# Reshaping a helical minibinder against a YheO-like protein

A lone tryptophan, on a helix rich in leucine, marked the binding site on the target, a YheO-like protein from Propionibacteriaceae. Every structure and every verdict on binding here came from computation, with nothing measured.

Target sequence (possibly one domain of the protein): MDSEREQILATLQQIVDPVCDTLIGDSEVVLHDLAALPNSIIAIAGNLTGRKVGGRATEQLLELHAAGRLTTRSAYRSVLPDGRRIRSSTMLISDSSGDDVAALCINVDVSAWNELHAMSALVLGEAEYAAPTATSQSDASPVTKEAGELTDIDQLAELILAEVIDHADAPVALMQKQHKVAVVAELKARGFFGLREAAERAAQALQVSRFSVYNYLRELEEGQGDTASGPVS

Starting binder, 77 residues: NSERERIRRALLRRYRRVLRRLKRMLAALRRQMERVKKQGDSQSAKILLALFKMFERYLKRQIRAVERKIRKLEAAQ

Structure prediction before any mutation:
């Protein structure tokens, strides 16, 4: 028991610094020993939050773990205490018995990475990499526990966009057409295109023209698996 | 134009630095995977190898994406 657990933690401790060194932009990699909650940090690299070994897990991590809802999640949006928007990943590691051992958290300020891609798009003449992404820190903050009472259609649109894009396979700056078509398909399935100015919002978030969004929607209609669904035969 | 060419070269230097870092991490990860394999087939070793393979796949994906950017920037000369 302690031997397997100790081996897992020791190995994960050794990868914290190398993983952090490969990340583009200001980053932080945190290893939590879940048996030591709430003061669970046993290794940390980087300095986004000022946390140190022996430090406390975030209230979000503590609440998810206590509720049995802590799970592996990649590249989701989160907000630093100073308001910077970042990309976060959490990997839940269990032993061979299924008992939770560790959480490995990766936090990256992607603004430098996004600027690098925007500059390369300009040099390459690729308008799809231009970054008109509407990033507002209010998108992440005001609807956390009040999500059931949305005060503005714009907030609903931004929430749906953020959730769909957060679960996409690639960051928007790296998306190819097929990725953007898949995002549009998911947005359509959620009723997003019934919202005010939906095509414009999707175009801005995917860094394409509104015309491209309409083309993607037309392609999805033409490519539906039931193209032979007509009653004739 | 000479300003576009300066920016292109600066971008290439930065992407190449990122690529070298990613390749070093991949090599280090593979050495750790080999060490775990030599310790046998315990259940903890299997769990660690699965996690390392997930991260290996992530690193390879990032390396390919950066290599594509480098090739595009080299061709835009």
């Amino acid at each position: 028991m302690d031997s397997e657990r100790e081996q897992i933690l020791a190995t994960l401790q050794q990868i914290v610094d190398p993983v952090c060194d490969t990340l583009i932009g200001d980053s932080e990699v945190v290893l939590h020993d879940l048996a030591a909650l709430p003061n669970s940090i046993i290794a940390i690299a980087g300095n986004l939050t000022g946390r140190k070994v022996g430090g406390r897990a975030t209230e979000q991590l503590l609440e998810l773990h206590a509720a049995g809802r802590l799970t592996t999640r990649s590249a989701y949006r989160s907000v630093l205490p100073d308001g910077r928007r970042i990309r976060s990943s959490t990997m839940l590691i269990s032993d061979s018995s299924g008992d939770d051992v560790a959480a490995l958290c990766i936090n990256v300020d992607v603004s430098a990475w996004n600027e690098l891609h925007a500059m390369s798009a300009l040099v390459l003449g690729e308008a799809e990499y231009a970054a008109p992404t509407a990033t507002s820190q209010s998108d992440a903050s005001p609807v956390t526990k009040e999500a059931g009472e949305l005060t503005d259609i714009d907030q609903l649109a931004e929430l749906i966009l953020a959730e769909v894009i957060d679960h996409a396979d690639a960051p928007v700056a790296l998306m190819q057409k097929q990725h953007k078509v898949a995002v549009v398909a998911e947005l359509k399935a959620r009723g997003f295109f019934g919202l005010r100015e939906a095509a414009e919002r999707a175009a801005q978030a995917l860094q394409v023209s509104r015309f491209s969004v309409y083309n993607y929607l037309r392609e999805l209609e033409e490519g539906q698996g039931d193209t032979a669904s007509g009653p004739v035969s | 134009n000479s300003e576009r060419e300066r920016i292109r070269r600066a971008l290439l230097r930065r992407y190449r630095r990122v690529l070298r870092r990613l390749k070093r991490m991949l090599a280090a990860l593979r050495r750790q995977m080999e060490r775990v394999k030599k310790q046998g087939d315990s259940q903890s070793a299997k769990i660690l190898l699965a996690l390392f393979k997930m991260f290996e796949r992530y690193l390879k994906r990032q390396i390919r994406a950066v290599e594509r950017k480098i090739r595009k920037l080299e061709a835009a000369q």

The binder's first helix laid Ile7, Leu11 and Tyr15 along the target helix running from Trp113 to Leu124. Its second helix met the same stretch with Lys69, Lys72 and Leu73, and reached target Thr11 and Val19 with Leu48 and Phe55. Each step altered the working design, meaning the best binder so far.

## Step 1: positions 22 and 52

Changing leucine 22 to valine and phenylalanine 52 to methionine was predicted to be harmless, without improving binding. Val22 settled against target Ile24, where the leucine had lacked a stable partner, while Met52 lost the ring's faint touch on target Ile15. These small changes may have cancelled, and neither was kept.

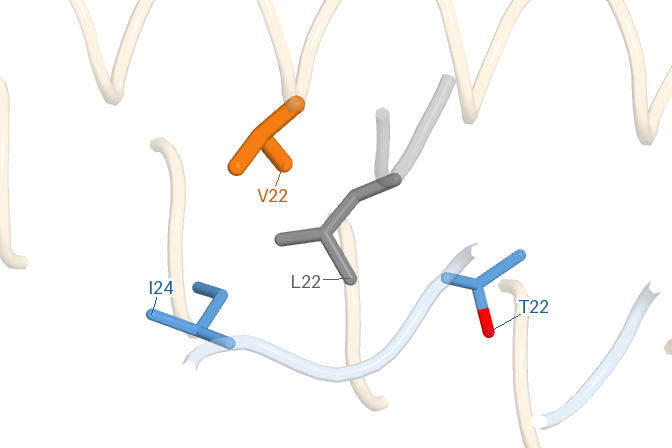
Leucine 22 to valine beside target Thr22 and Ile24, with the old side chain gray, the new one orange and target residues blue. Only one of the repeated predictions is pictured each time, with dashes for its possible hydrogen bonds; the description keeps to bonds found in a majority of the models.

## Step 2: positions 43 and 69

Glutamine 43 to histidine, with lysine 69 to arginine, was predicted to improve binding. Gln43 had simply rested on target Ser96; His43 also lay against Asp95 and hydrogen-bonded to the backbone of Ser94 and Ser96. Arg69 kept the lysine's contact with target His117, adding a hydrogen bond to Ser120 and a salt bridge to Glu126, as its broad, charged tip allows.

The binder shifted, and its Tyr15 traded packing on target His117 for a hydrogen bond to Ser120. New polar anchors at both ends of the second helix plausibly explained the gain, and both substitutions were kept.

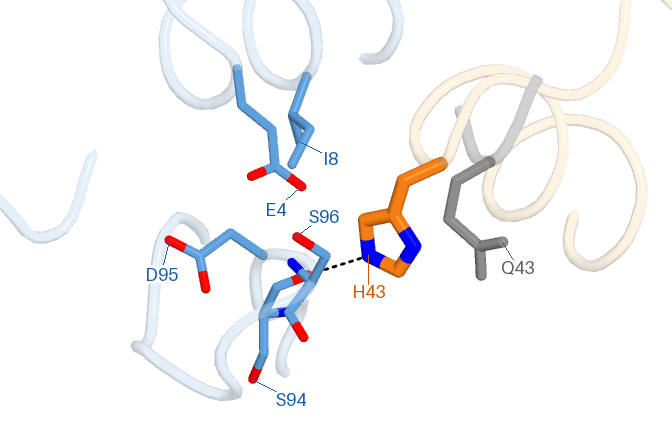
Glutamine 43 to histidine near target Ser94, Asp95 and Ser96.

## Step 3: positions 11 and 48

Leucine 11 to aspartate and leucine 48 to lysine were together predicted to impair binding severely. Leu11 had nestled among target Met119, Ser120 and Val123, and Leu48 against target Thr11 and Ile15. The variant could not be placed reliably and was dropped. Burying a charge strips it of water, a likely problem at either largely nonpolar patch.

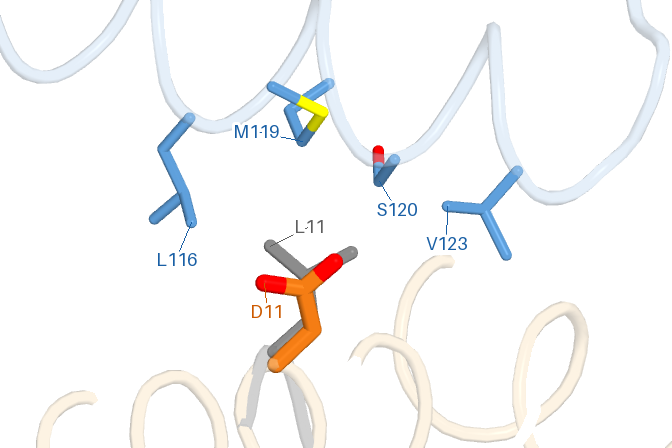
Leucine 11 to aspartate among target Leu116, Met119, Ser120 and Val123.

## Step 4: positions 18 and 22

Valine 18 to isoleucine plus leucine 22 to arginine was predicted to be very harmful. In the working design, Leu22 leaned on target Ile24 and Val18 grazed it. The variant had no dependable binding position and was discarded. A charge beside that hydrophobic residue seemed the likelier cause, though crowding by Ile18 remained possible.

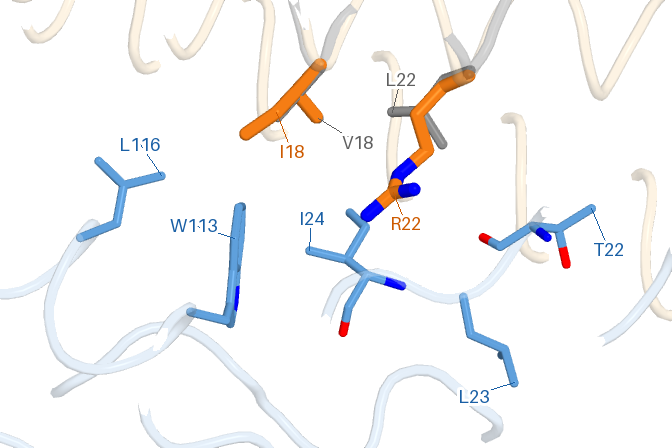
Valine 18 to isoleucine and leucine 22 to arginine near target Leu23, Ile24 and Trp113.

## Step 5: positions 28 and 44

Replacing alanine 28 with isoleucine and serine 44 with isoleucine was predicted to be helpful. Ser44 had only brushed target Gln7, Ile8 and Thr11, whereas the larger Ile44 packed against Gln7 and Thr11. Position 28 had no lasting contact either way.

The binder moved, losing a hydrogen bond from Arg21 to the backbone of target Asp21 and the contact of Phe52 with target Ile15. Better filling at position 44 was the probable benefit, though it was not tested alone. Both isoleucines entered the working design.

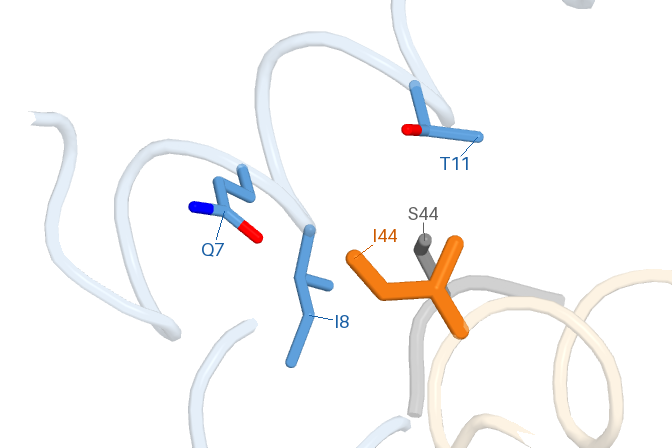
Serine 44 to isoleucine beside target Gln7, Ile8 and Thr11.

## Step 6: position 61

Arginine 61 to lysine was predicted to leave binding about the same. The arginine had no regular partner, and the lysine only skimmed target Asp139. Elsewhere, binder Met25 gained contact with target Ile24 while binder Tyr15 let go of target His117. Exchanging positive side chains at the rim apparently mattered little, and the arginine stayed.

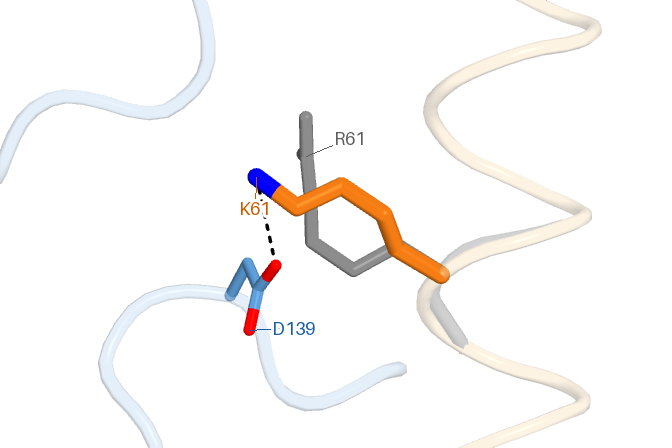
Arginine 61 to lysine near target Asp139.

## Step 7: positions 61 and 73

A large loss of binding was predicted for arginine 61 to phenylalanine with leucine 73 to tryptophan. Leu73 had fitted against target Ser120 and Leu124, where a bulky indole may have lacked room. With no trustworthy model of the complex, an effect of the peripheral Phe61 could not be excluded. The pair was rejected.

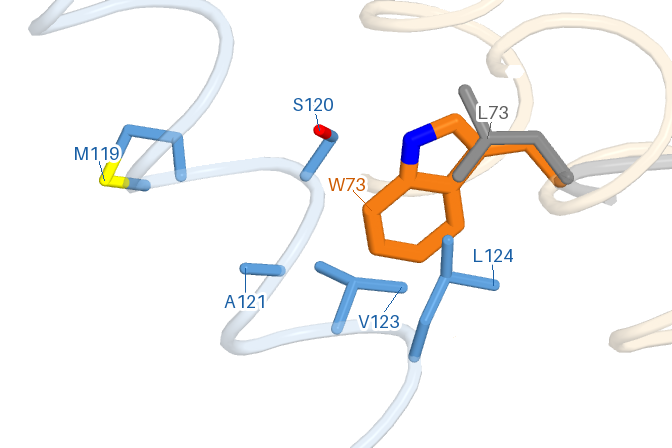
Leucine 73 to tryptophan near target Ser120, Val123 and Leu124.

## Step 8: positions 44 and 62

Isoleucine 44 to lysine and glutamine 62 to arginine were predicted to impair binding greatly. Ile44 had covered target Gln7 and Thr11, while Gln62 lay just within reach of target Trp113. The variant found no convincing placement and was set aside. Lost nonpolar packing, a long charged side chain beside the tryptophan, or both could have been responsible.

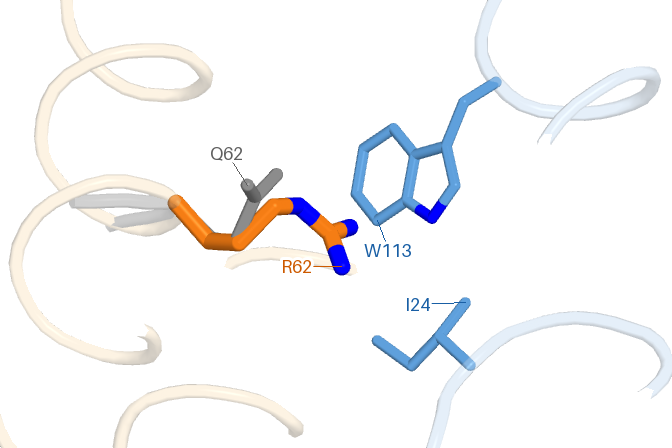
Glutamine 62 to arginine near target Ile24 and Trp113.

## Step 9: position 51

Leucine 51 to valine was predicted to improve binding greatly. The valine retained the leucine's contacts with target strand residues Met91 and Leu104 and added Ile15. Binder Phe52 also gained target Val19, and binder Tyr58 gained target Leu23. The shorter side chain probably let the second helix seat more snugly. This substitution earned the credit alone and was kept.

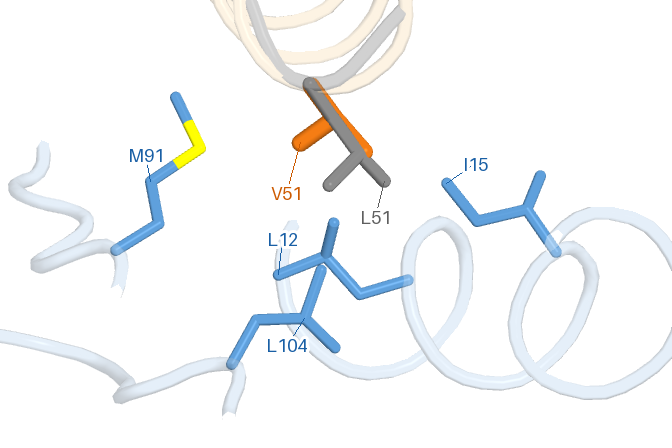
Leucine 51 to valine among target Leu12, Ile15, Met91 and Leu104.

## Step 10: positions 37 and 52

Lysine 37 to arginine with phenylalanine 52 to tryptophan was predicted to be harmful. Position 37 stayed off the interface, and Trp52 met target Ile15 and Val19 just as phenylalanine had. Farther away, binder Tyr15 left target His117 for Trp113, and binder Val18 lost that tryptophan. Contacts at the substituted positions did not explain the decline, and neither change was retained.

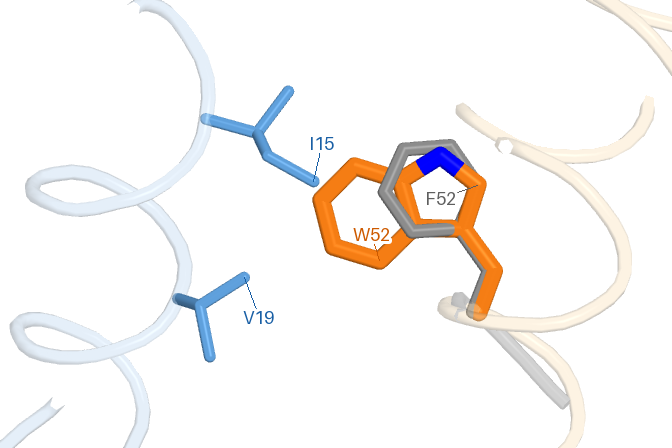
Phenylalanine 52 to tryptophan beside target Ile15 and Val19.

## Step 11: positions 3 and 61

Glutamate 3 to serine and arginine 61 to lysine were predicted to be neutral. Neither residue at position 3 engaged the target. Arg61 had grazed target Ala75, while Lys61 approached the similarly charged target Arg87. Binder Ile7 gained target Leu159, and binder Tyr15 lost its hold on target His117. The effects seemed to balance, leaving the working design unchanged.

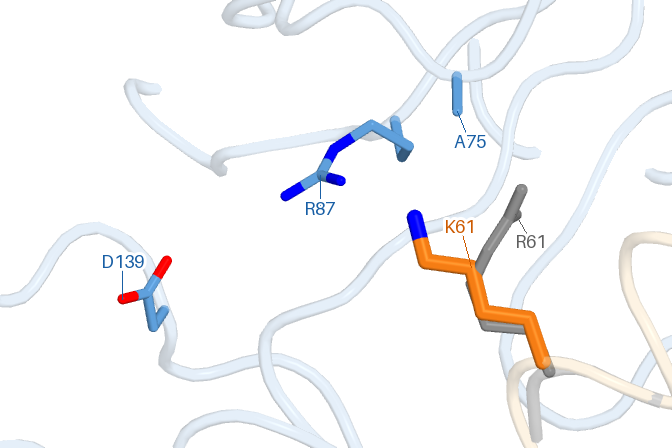
Arginine 61 to lysine near target Ala75, Arg87 and Asp139.

## Step 12: positions 10 and 28

Alanine 10 to tyrosine, paired with isoleucine 28 to threonine, was predicted to impair binding. Tyr10 reached target Met119, which the alanine had not, and position 28 remained without a partner. Binder Phe52, however, lost target Val19. That distant loss may have outweighed the new contact, and the pair was dropped.

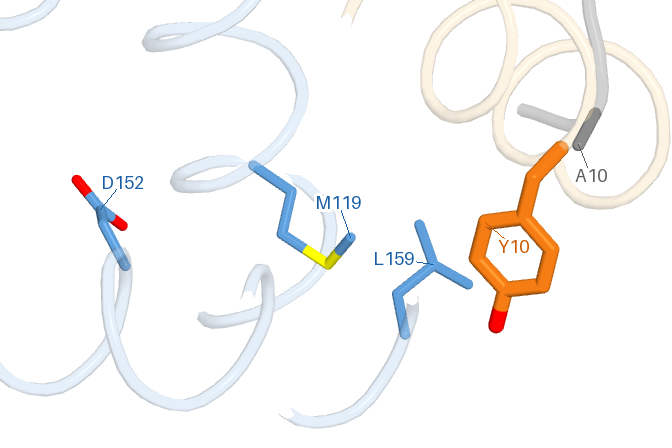
Alanine 10 to tyrosine near target Met119, Asp152 and Leu159.

## Step 13: positions 7 and 69

Isoleucine 7 to proline and arginine 69 to leucine were predicted to be harmful. Leu69 lay on target Leu116 and His117 but could not reproduce the arginine's bonds to Ser120 and Glu126. Position 7 moved from target Val123 to Arg190, and proline tends to disrupt helices.

As the binder shifted, its Arg14 and Arg21 gained hydrogen bonds to target Gln155 and Asp21, but its first helix lost contacts at target Leu116, Ser120 and Val123. Either substitution could have loosened that grip, and neither was kept.

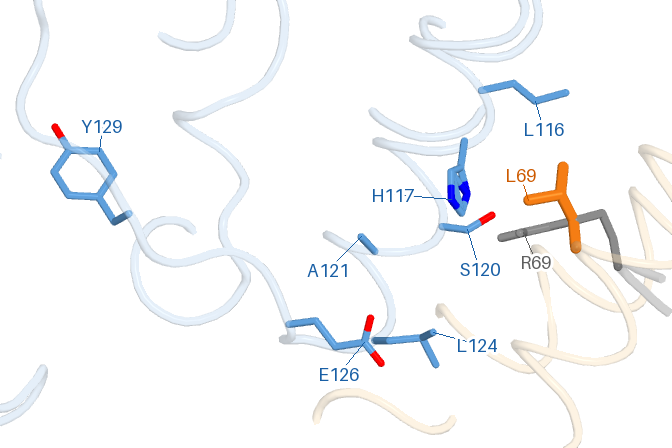
Arginine 69 to leucine near target Leu116, His117, Ser120 and Glu126.

## Step 14: positions 48 and 72

Severely impaired binding was predicted for leucine 48 to tyrosine with lysine 72 to proline. Leu48 had sat on target Thr11 and Ile15, while Lys72 touched target Leu124 and paired with Glu126. No reliable complex emerged, and the variant was discarded. Tyrosine may have been too large, and proline both removed a charge and risked bending the helix.

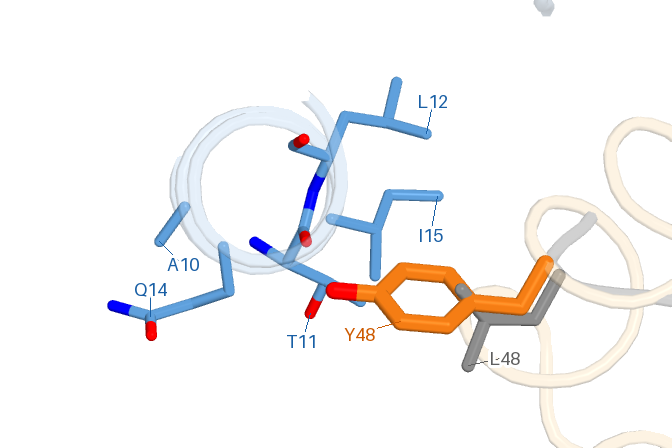
Leucine 48 to tyrosine near target Thr11, Gln14 and Ile15.

## Step 15: positions 55, 66 and 73

Together, phenylalanine 55 to tyrosine, valine 66 to tyrosine and leucine 73 to methionine were predicted to be very harmful. Phe55 had occupied a hydrophobic patch of target Val19, Leu23 and Ile106. Val66 had met target Trp113, and Leu73 target Ser120 and Leu124. A buried hydroxyl at 55 or excess bulk at 66 were plausible causes, but the variant's placement was too uncertain to tell. The working design stood.

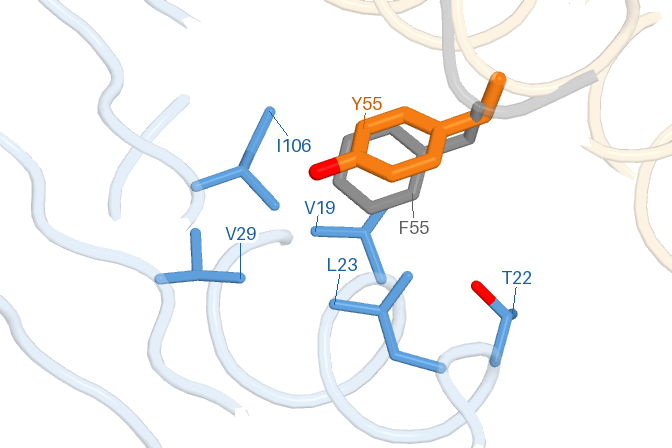
Phenylalanine 55 to tyrosine among target Val19, Leu23 and Ile106.

## Step 16: positions 15, 25 and 29

Tyrosine 15 to phenylalanine, methionine 25 to serine and leucine 29 to valine were predicted to improve binding. Lacking the hydroxyl, Phe15 gave up hydrogen bonds to target His117 and Ser120. It stayed on Leu116 and Ser120 and exchanged packing on His117 for Trp113, which binder Val18 released.

Ser25 preserved the methionine's contact with target Thr22 and added a hydrogen bond to its backbone. Val29, unlike the leucine, also reached that threonine. A closer fit there may have supplied the gain, but the effects were not separated. All three were carried forward.

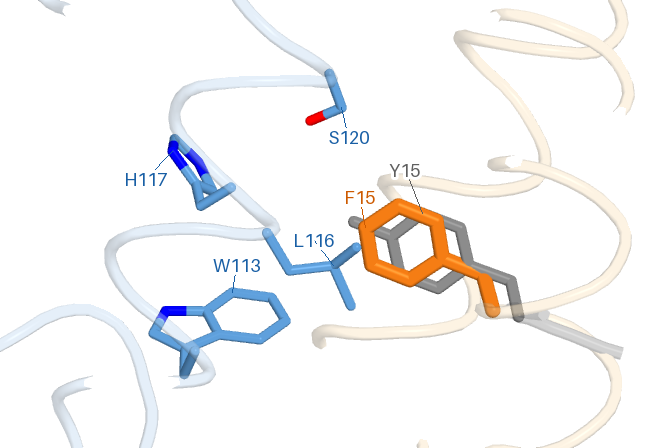
Tyrosine 15 to phenylalanine among target Trp113, Leu116, His117 and Ser120.

## Step 17: positions 52 and 55

Phenylalanine 52 to tryptophan with phenylalanine 55 to valine was predicted to be helpful. Trp52 extended the contact on target Val19 to Pro18. Val55 only brushed target Val19, Thr22, Leu23 and Ile106, a patch where the ring had packed. Since Trp52 had belonged to an unfavorable pair in step 10, its value probably depended on context: the smaller neighbor, or the substitutions of step 16, may have made room. Both were kept.

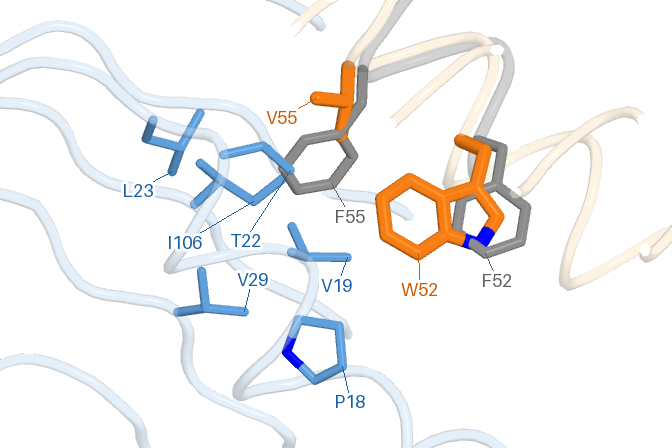
Phenylalanine 52 to tryptophan and phenylalanine 55 to valine near target Pro18, Val19, Leu23 and Ile106.

## Step 18: positions 7, 21 and 50

Isoleucine 7 to methionine, arginine 21 to glutamine and alanine 50 to serine were predicted to be harmless but no better. Met7 held target Val123 while losing Gln155 and Leu156. Gln21 touched target Ile24 more lightly than the arginine, and Ser50 stayed on target Met91. Binder Arg4 lost its salt bridge to target Glu163. These contacts appeared dispensable, but the substitutions were not adopted.

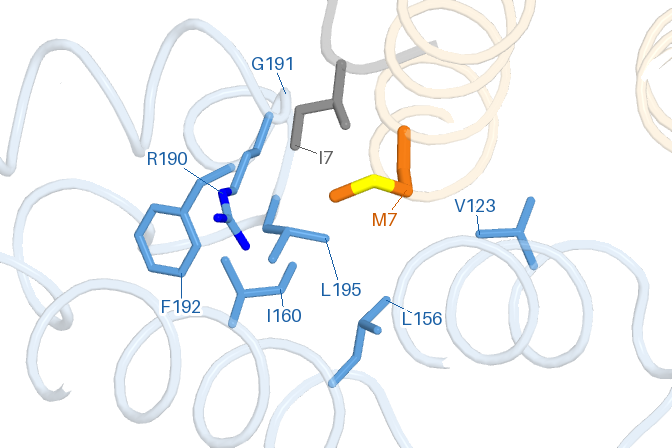
Isoleucine 7 to methionine near target Val123, Leu156 and Ile160.

## The final design

The working design from step 17 was the best overall. It had a confidently modelled interface and was predicted to bind far better than the starting binder.

Final sequence: NSERERIRRALLRRFRRVLRRLKRSLAIVRRQMERVKKQGDSHIAKILLAVWKMVERYLKRQIRAVERRIRKLEAAQ

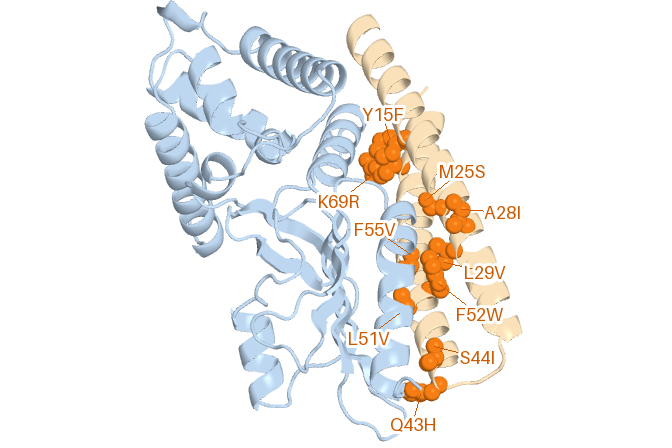
The whole final complex, with the target pale blue, the binder pale orange and side chains that differ from the start as orange spheres.

## What this target wanted from a binder

The predictions favored closely sized nonpolar side chains on two surfaces. Binder Leu11, Phe15, Val66 and Leu73 covered the target helix bearing Trp113. Binder Ile44, Leu48, Val51 and Trp52 followed the target from Gln7 to Val19, with Val51 also reaching the neighboring strands. Valine at 51 was the clearest single preference, and tryptophan at 52 was favored in the company of a small residue at 55.

Around these surfaces, the favored designs carried polar anchors, each introduced alongside other substitutions: His43 on the backbone of target Ser94 to Ser96, Ser25 on the backbone of target Thr22, and Arg69 between target Ser120 and Glu126. Binder position 61 accepted arginine or lysine.

The predictions disfavored variants with charges at binder positions 11, 22, 44 or 48, large aromatics at 48, 66 or 73, tyrosine at 55, or proline in either helix. Those warnings all came from combined substitutions, so the individual causes remained inferences.